# Side-chain mutations in a minibinder against an IS66 transposase domain

A protein surface that mixes nonpolar, polar and charged groups poses a problem of compensation. Covering its nonpolar parts is favorable, but every polar group stripped of water along the way needs a new partner. A 75-residue minibinder faced such a surface on a transposase IS66 central domain-containing protein from Erysipelotrichales.

Target sequence: MVVFIYENTRGHEHAQKHLEGYHHILQTDGYQAYEKLEGITHVGCWAHCRRKYKEALDSAPAGVDLKQTASYRLFHKINKLFQIEKENADRSYEEIRQIRQVQSKPLVDDFFEDVRECAKVAVDKTKLSEALKYSINQEEKLRVYLEDGRIEISNNRAENAIRPFCVGRRYVLNLFMCLRM

Starting binder sequence: MIKELTKEELLEELKKYGGADEQMKKILDFMFEEYEKNKDESEHTALLLFPDKNGERRALKILWMKDGKAVVEII

Computed backbone of the complex, before any changes:
């Protein structure tokens, strides 16, 4: 009988995961060092993902119609996600979560389907193949932002500096500007 | 409300929400240690979602880390 109460303690950990989905979620600007932390859900950065496709696009041979490349298509699919965030920046966190589920999730699903199709025929050791592999390996982490409106799509330093000015408190931006002066 | 707190003061603040569990302590220990290793970085930003004592999901925003303290907001 006490063993059943002890299982309720272990079941408490299982029930806690069941009831809450994601228990502790961490998003950082330098996530690689924090990958050592265990027992938490890490958040992927879409700006980092987008930069890999930008690098692939910039490596295209001269004379190629860039608009017909996989790198261009995938880069611009990611841009649509950022546009949804920009258009809805002033909404409540629950409204943002709902918008992400309705508008962003189908685009994320389409993006990863396209990525998987591209990966079947991509030439190894190219910038595109690197971007595709990154996307596949990071898919679970890249999807986490869909689940809670408080999670930012990007934690890039340059993006964060612009984003706080557009959506955050003016005093955070003013402090940043004061440090530069 | 934005506050500037040491690690210990932040853990004390998190107790108000039931957020000062062993996992939170482990995460904060790691973050403050990483800050100390890389002090010349002016920004150590993070968003940490955690369950409160009522099972509601709350957010700890770490806006900056400076002079052994974190500038934080709890939502």
């Amino acid at each position: 009988m006490v063993v059943f109460i002890y299982e309720n303690t272990r079941g408490h950990e299982h029930a806690q995961k069941h009831l809450e989905g994601y228990h502790h979620i961490l998003q950082t600007d330098g996530y690689q060092a924090y990958e050592k932390l265990e027992g938490i859900t890490h958040v992927g950065c879409w700006a980092h993902c987008r930069r890999k496709y930008k690098e692939a696009l910039d490596s295209a041979p001269a004379g190629v119609d860039l608009k017909q490349t996989a790198s261009y298509r995938l880069f611009h699919k990611i841009n649509k996600l950022f546009q949804i965030e920009k258009e809805n920046a002033d909404r409540s966190y629950e409204e943002i979560r709902q918008i992400r589920q309705v508008q962003s999730k189908p685009l994320v699903d389409d993006f990863f389907e396209d990525v998987r199709e591209c990966a079947k025929v991509a030439v190894d050791k190219t910038k595109l193949s690197e971007a595709l592999k990154y996307s596949i390996n990071q898919e679970e982490k890249l999807r986490v932002y869909l689940e809670d409106g408080r999670i930012e799509i990007s934690n890039n330093r340059a993006e964060n500096a612009i984003r706080p000015f557009c959506v955050g408190r003016r005093y955070v931006l003013n402090l940043f500007m004061c440090l530069r002066m | 409300m934005i506050k500037e707190l040491t690690k210990e003061e932040l853990l004390e603040e998190l107790k108000k929400y039931g957020g000062a569990d062993e996992q939170m302590k482990k995460i904060l220990d790691f973050m403050f240690e990483e800050y100390e290793k890389n002090k010349d970085e002016s920004e150590h930003t993070a968003l940490l979602l955690f369950p409160d004592k009522n099972g509601e999901r709350r957010a700890l925003k770490i806006l900056w880390m400076k002079d052994g303290k974190a500038v934080v907001e709890i939502i």

All structures and binding outcomes described here were predicted computationally, and none was measured. Each variant was compared with the baseline, meaning the best design up to that point. The first baseline was the starting binder, which could not be placed on the target with confidence.

## Met31Ile

Met31, in the binder's second helix, had no assignable target contacts and was replaced with the β-branched isoleucine. Predicted binding was essentially unchanged. The binder's placement stayed uncertain, so there was no sign that either nonpolar shape fitted better, and methionine was retained.

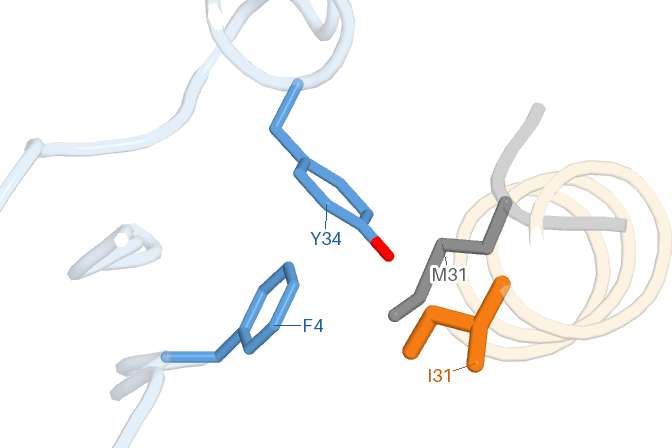
Met31Ile, with the old side chain in gray, the new one in orange and target residues Phe4 and Tyr34 in blue. Throughout, dashed lines are the polar contacts of just the one model drawn; some don't hold up in repeat predictions, and the text doesn't count them.

## Thr45His

Histidine replaced Thr45, a binder loop residue with no established partner on the target. This left predicted binding about where it had been. The imidazole ring offered different hydrogen-bonding options, but no dependable interface emerged and the mutation was dropped.

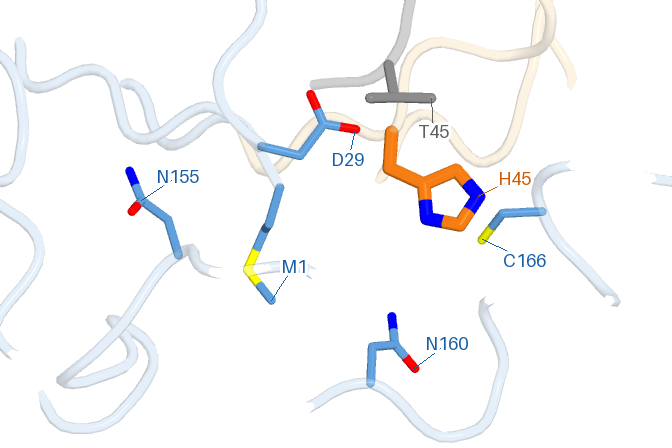
Thr45His, shown with target residues Met1, Asp29, Asn155, Asn160 and Cys166.

## Glu34Pro

Glu34 of the binder's second helix, whose contacts were likewise undefined, became proline. Predicted binding was reduced, and the variant had no reliable pose. Proline lacks the amide hydrogen needed for helical hydrogen bonding, so it may have distorted the helix.

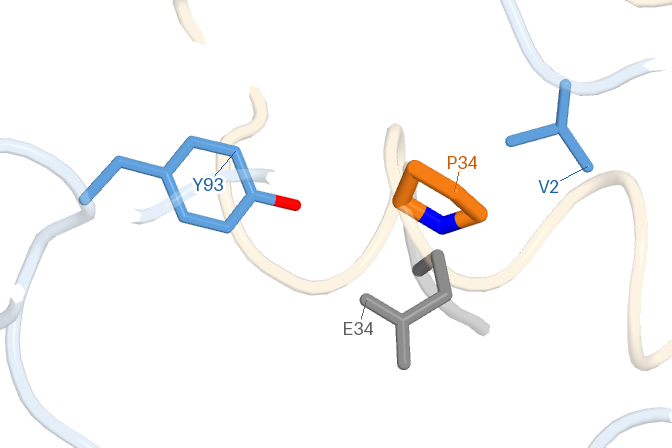
Glu34Pro, with the old binder overlaid on the new pose and target residues Val2 and Tyr93 drawn.

## Gln23Val

Near the start of the same binder helix, valine replaced Gln23, which had no trustworthy contacts in the baseline. The mutation reduced predicted binding, and the docking remained unresolved. Valine favors helices less than glutamine does and cannot form side-chain hydrogen bonds, and either difference could have mattered.

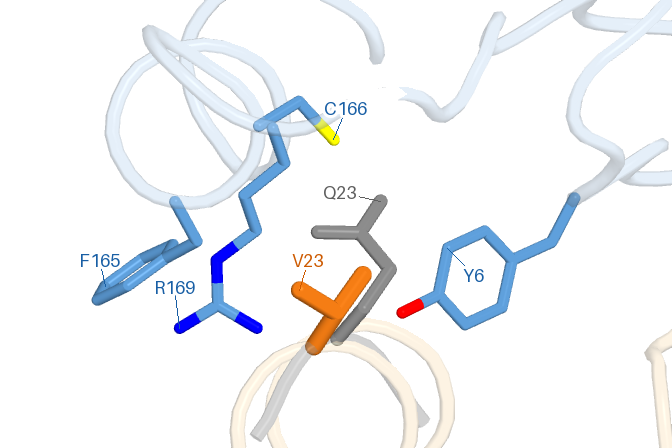
Gln23Val, with the old binder overlaid on the new pose alongside target residues Tyr6, Phe165, Cys166 and Arg169.

## Phe50Ser

Phe50, in the binder's second strand and without a known target partner, was cut down to a small, polar serine. No appreciable change in predicted binding followed. Neither design docked convincingly, so the result said little about the role of the ring, and the baseline stood.

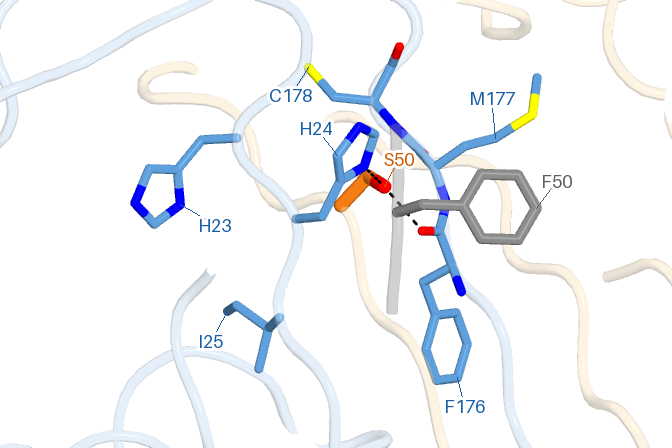
Phe50Ser, shown with target residues His23 to Ile25 and Phe176 to Cys178.

## Ile2Leu

Ile2, in the binder's N-terminal loop, had no definable contacts and was exchanged for its isomer leucine. Predicted binding stayed about the same. Leu2 made no consistent contact with the target, which fitted a conservative change at a peripheral position. It was not carried forward.

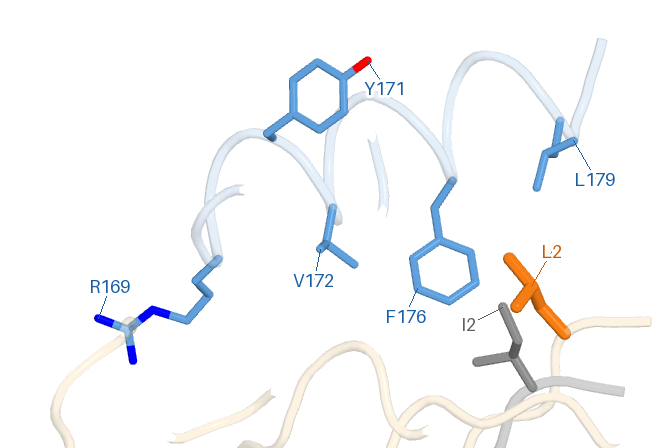
Ile2Leu, shown with target residues Arg169, Tyr171, Val172, Phe176 and Leu179.

## Phe50Ile

The binder's Phe50, still lacking assigned contacts, was next changed to isoleucine. Predicted binding was reduced, with no credible pose to explain why. Loss of the ring alone was an unlikely cause, because serine had been tolerated. The branched shape of isoleucine may have fitted its surroundings poorly.

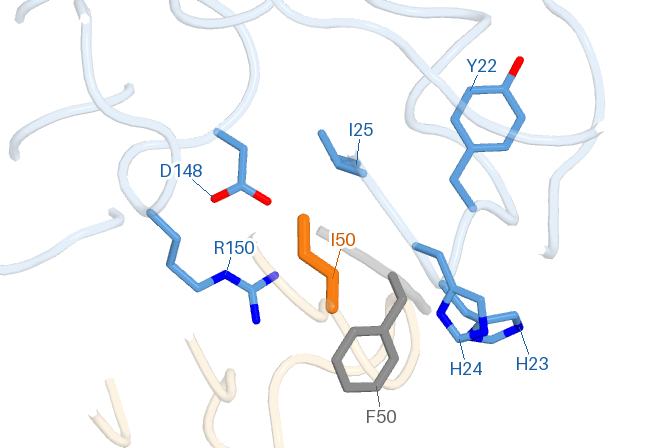
Phe50Ile, shown with target residues Tyr22 to Ile25, Asp148 and Arg150.

## Lys61Tyr

Tyrosine took the place of Lys61 in the binder's third strand, where no target partner could be identified in the baseline. The result was reduced predicted binding, again without a settled interface. Trading a flexible, positive side chain for a neutral ring may have removed a useful electrostatic attraction.

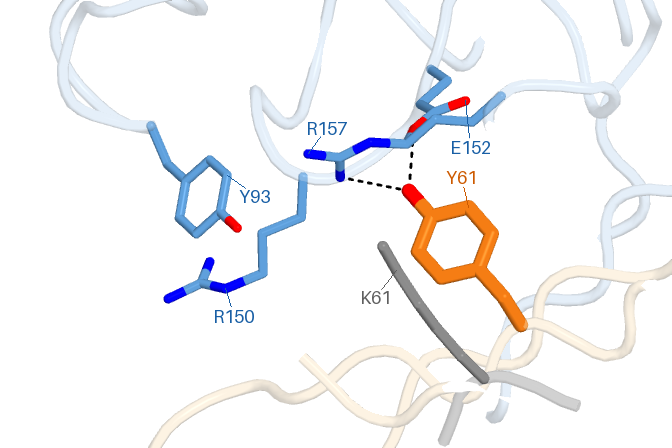
Lys61Tyr, shown with target residues Tyr93, Arg150, Glu152 and Arg157.

## Leu47Tyr

Leu47, in the binder's second strand, had undetermined contacts when it was enlarged to tyrosine. This variant showed reduced predicted binding. Its position on the target was uncertain, so crowding by the larger ring was only a tentative explanation.

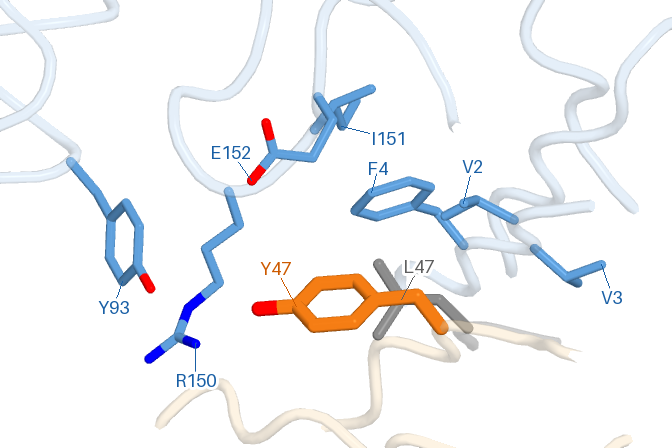
Leu47Tyr, shown with target residues Val2 to Phe4, Tyr93 and Arg150 to Glu152.

## Pro51Lys

Farther along that binder strand, Pro51, also without reliable contacts, became lysine. Predicted binding was reduced, and the complex remained poorly defined. Proline restricts the backbone, so its replacement might have loosened the local structure, although the added charge could also have been responsible.

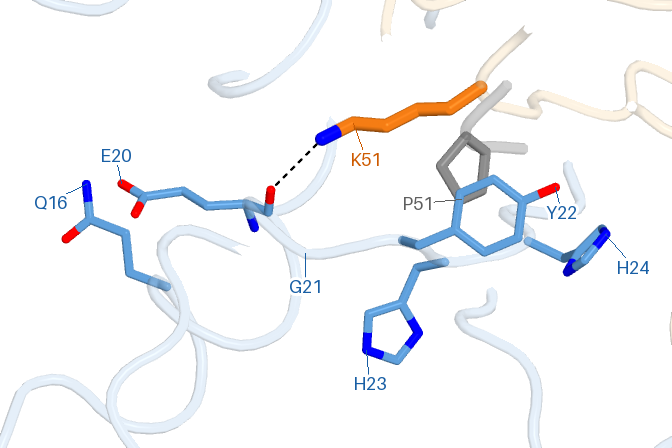
Pro51Lys, shown with target residues Gln16 and Glu20 to His24.

## Glu43Tyr

Glu43, a binder loop residue with no identifiable partner in the starting design, was mutated to tyrosine. Predicted binding improved, and this variant became the baseline.

The binder now adopted a confident pose, yet Tyr43 only grazed the target's Asp29. So slight a contact did not explain the gain. Removing a negative charge near that aspartate may have relieved repulsion, or tyrosine may have favored a more suitable loop conformation.

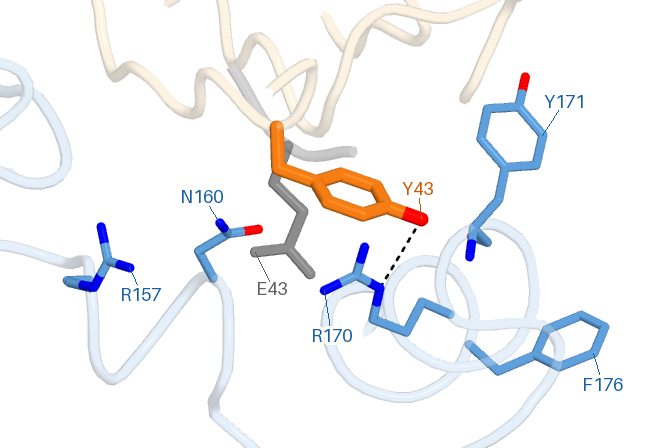
Glu43Tyr, shown with target residues Arg157, Asn160, Arg170, Tyr171 and Phe176.

## Leu47Asn

In the new baseline, the binder's Leu47 was hydrogen-bonded main chain to main chain with the target's Gln27, and its side chain rested against the target's Ile151. Replacing it with asparagine improved predicted binding, and the mutation was carried forward with Glu43Tyr.

Asn47 kept the main-chain pairing, lay against Gln27, and added hydrogen bonds to that residue and to the backbone of the target's Arg150. The pose shifted, bringing binder Leu49 against target Arg150 and binder Lys61 into a salt bridge with target Glu152. A compact amide probably satisfied polar groups that leucine could not. Tyrosine, tried here on the earlier baseline, may have been too long to do the same.

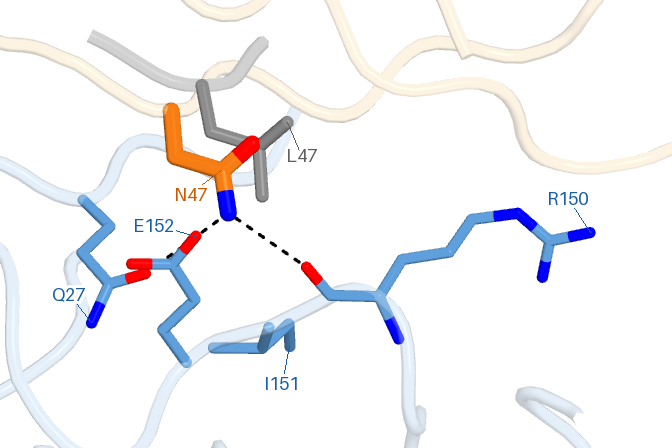
Leu47Asn, shown with target residues Gln27, Arg150, Ile151 and Glu152.

## Phe30Ile

Phe30, in the binder's second helix, sat on a nonpolar patch formed by the target's Ala33, Tyr34 and Leu37. With isoleucine in its place, predicted binding improved, and the mutation joined the baseline.

Ile30 covered the same residues, but the binder moved. Its Lys26 came against target Leu37, its Ile27 met target Tyr34, and the backbone of its Thr45 formed a hydrogen bond to target Thr28. Packing was lost between binder Gln23 and target Ile40, and between binder Met31 and target Tyr34. The smaller side chain may have let the helix settle more favorably while keeping the patch covered.

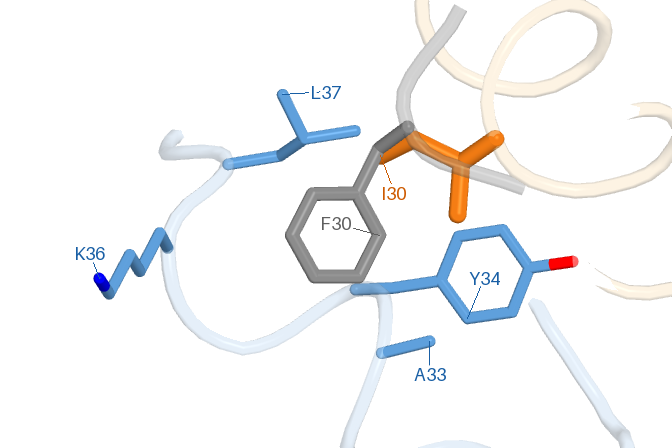
Phe30Ile, shown with target residues Ala33, Tyr34, Lys36 and Leu37.

## Tyr43Met

The binder's Tyr43, which by now had no persistent contact with the target, was changed to methionine. Predicted binding was reduced, so tyrosine stayed.

Met43 touched target Ala161 and formed a hydrogen bond from its backbone to target Arg157. Elsewhere, binder Gln23 and Ile75 gained packing against target Ile40 and Arg150, respectively, while binder Ile27 and Leu49 lost theirs against target His24 and Arg150. Those losses may have outweighed the gains. Since methionine is also neutral, charge removal alone seemed insufficient to explain the advantage of tyrosine.

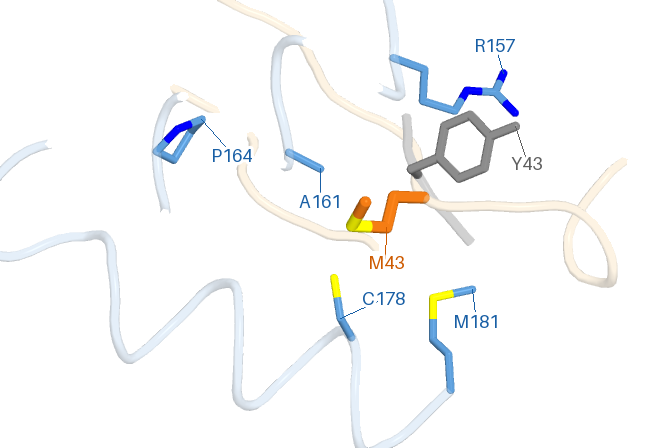
Tyr43Met, shown with target residues Arg157, Ala161, Pro164, Cys178 and Met181.

## Lys26Trp

Tryptophan replaced Lys26, which lay in the binder's second helix against the target's Leu37. A large reduction in predicted binding followed, and the variant was set aside.

Trp26 still touched Leu37, and binder Ile27 now reached it too, so the contacts did not account for the drop. Lysine can pack through its methylene groups while leaving its charge in water, which may have suited this position better than a bulky, rigid indole.

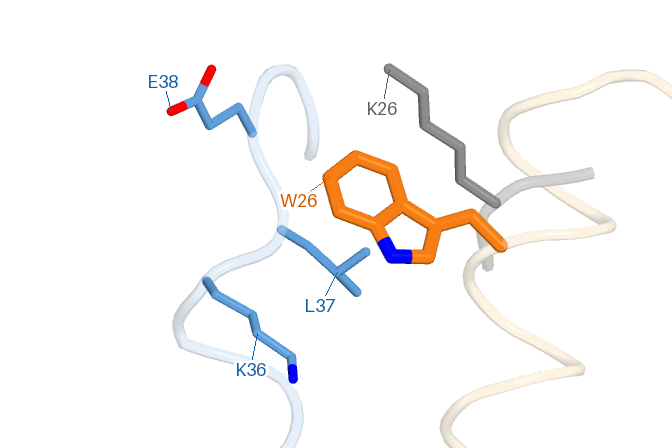
Lys26Trp, shown with target residues Lys36, Leu37 and Glu38.

## Met31Gln

Met31 of the same binder helix only brushed the target's Tyr34 before it was changed to glutamine. Predicted binding was greatly reduced, and methionine was kept.

Gln31 formed hydrogen bonds to that tyrosine through both its backbone and its side chain. Binder Glu34 gained contact with target Tyr31, while the bond from binder Thr45 to target Thr28 disappeared. The new bonds may not have repaid the cost of putting an amide in a nonpolar setting. The earlier tolerance of isoleucine was consistent with this, although it came from a baseline without a defined pose.

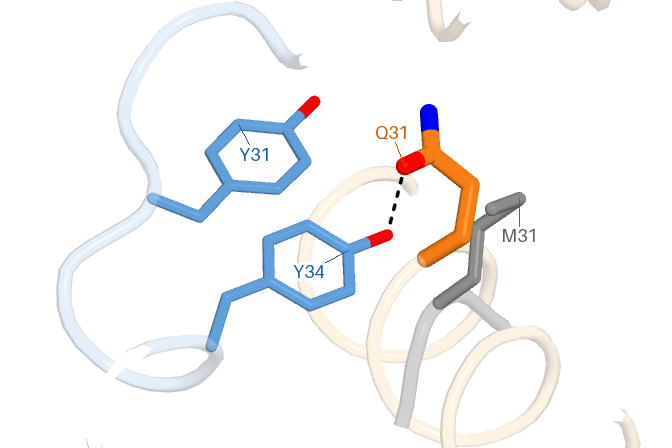
Met31Gln, shown with target residues Tyr31 and Tyr34.

## Lys61Trp

Lys61, in the binder's third strand, formed a salt bridge with the target's Glu152. Mutating it to tryptophan sharply reduced predicted binding, and the baseline was retained.

The variant could no longer be placed reliably on the target. Tryptophan cannot form the salt bridge, and its bulk may also have obstructed docking. Together with the tyrosine result, this suggested that the position suited a flexible cation better than an aromatic ring.

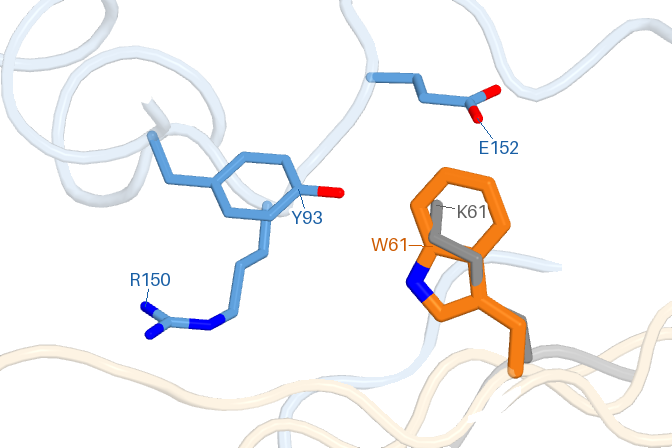
Lys61Trp, with the variant overlaid on the earlier design's pose and target residues Tyr93, Arg150 and Glu152 drawn.

## Final design: Phe30Ile, Glu43Tyr and Leu47Asn

The best design overall carried Phe30Ile, Glu43Tyr and Leu47Asn. Its predicted binding was greatly improved over that of the starting binder, and its interface was modelled with confidence.

Final binder sequence: MIKELTKEELLEELKKYGGADEQMKKILDIMFEEYEKNKDESYHTANLLFPDKNGERRALKILWMKDGKAVVEII

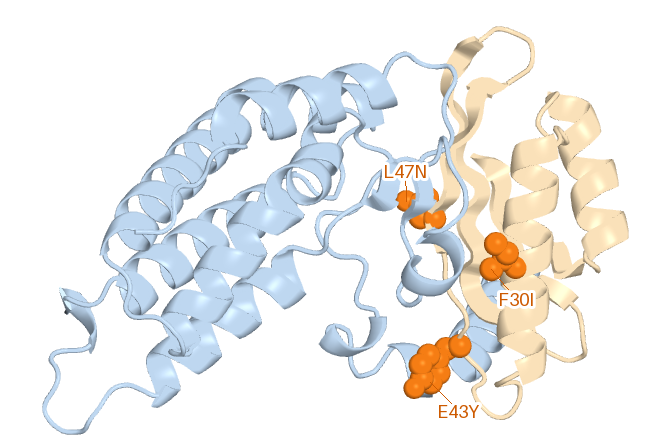
The whole final complex, with the target in pale blue, the binder in pale orange and the side chains that differ from the start as orange spheres.

## What the predictions favored

At the center of the site, the predictions favored a binder strand paired with the target's strand, joining the backbones of binder Asn47 and Leu49 to target Gln27 and Ile25. Position 47 did best with a small hydrogen-bonding side chain. Its neighbors supplied nonpolar packing: Leu48 against target His24 and Leu26, Leu49 against target Ile25, Asp148, Arg150 and Ile151, and Pro51 against target Tyr22.

Beside the strand, the binder's second helix covered target Ala33, Tyr34, Leu37 and Ile40, chiefly through Ile27 and Ile30. A medium-sized aliphatic side chain was preferred to phenylalanine at position 30, and lysine and methionine were worth keeping at positions 26 and 31.

Around this center, the binder's positive Arg57 and Lys61 paired with target Asp148 and Glu152. Binder Trp64 and Val71 lay against target Tyr171, and binder Ile75 against target Tyr93. Of these outer positions, only 61 was varied. In the binder loop, tyrosine was favored at position 43 despite having no lasting contact.

The predictions argued against aromatic replacements at binder positions 26, 47 and 61, glutamine at 31 and methionine at 43. Valine at 23, proline at 34, isoleucine at 50 and lysine at 51 were also disfavored, though without reliable poses to show why. Added contacts alone were a poor guide, since several variants gained them while predicted binding was reduced.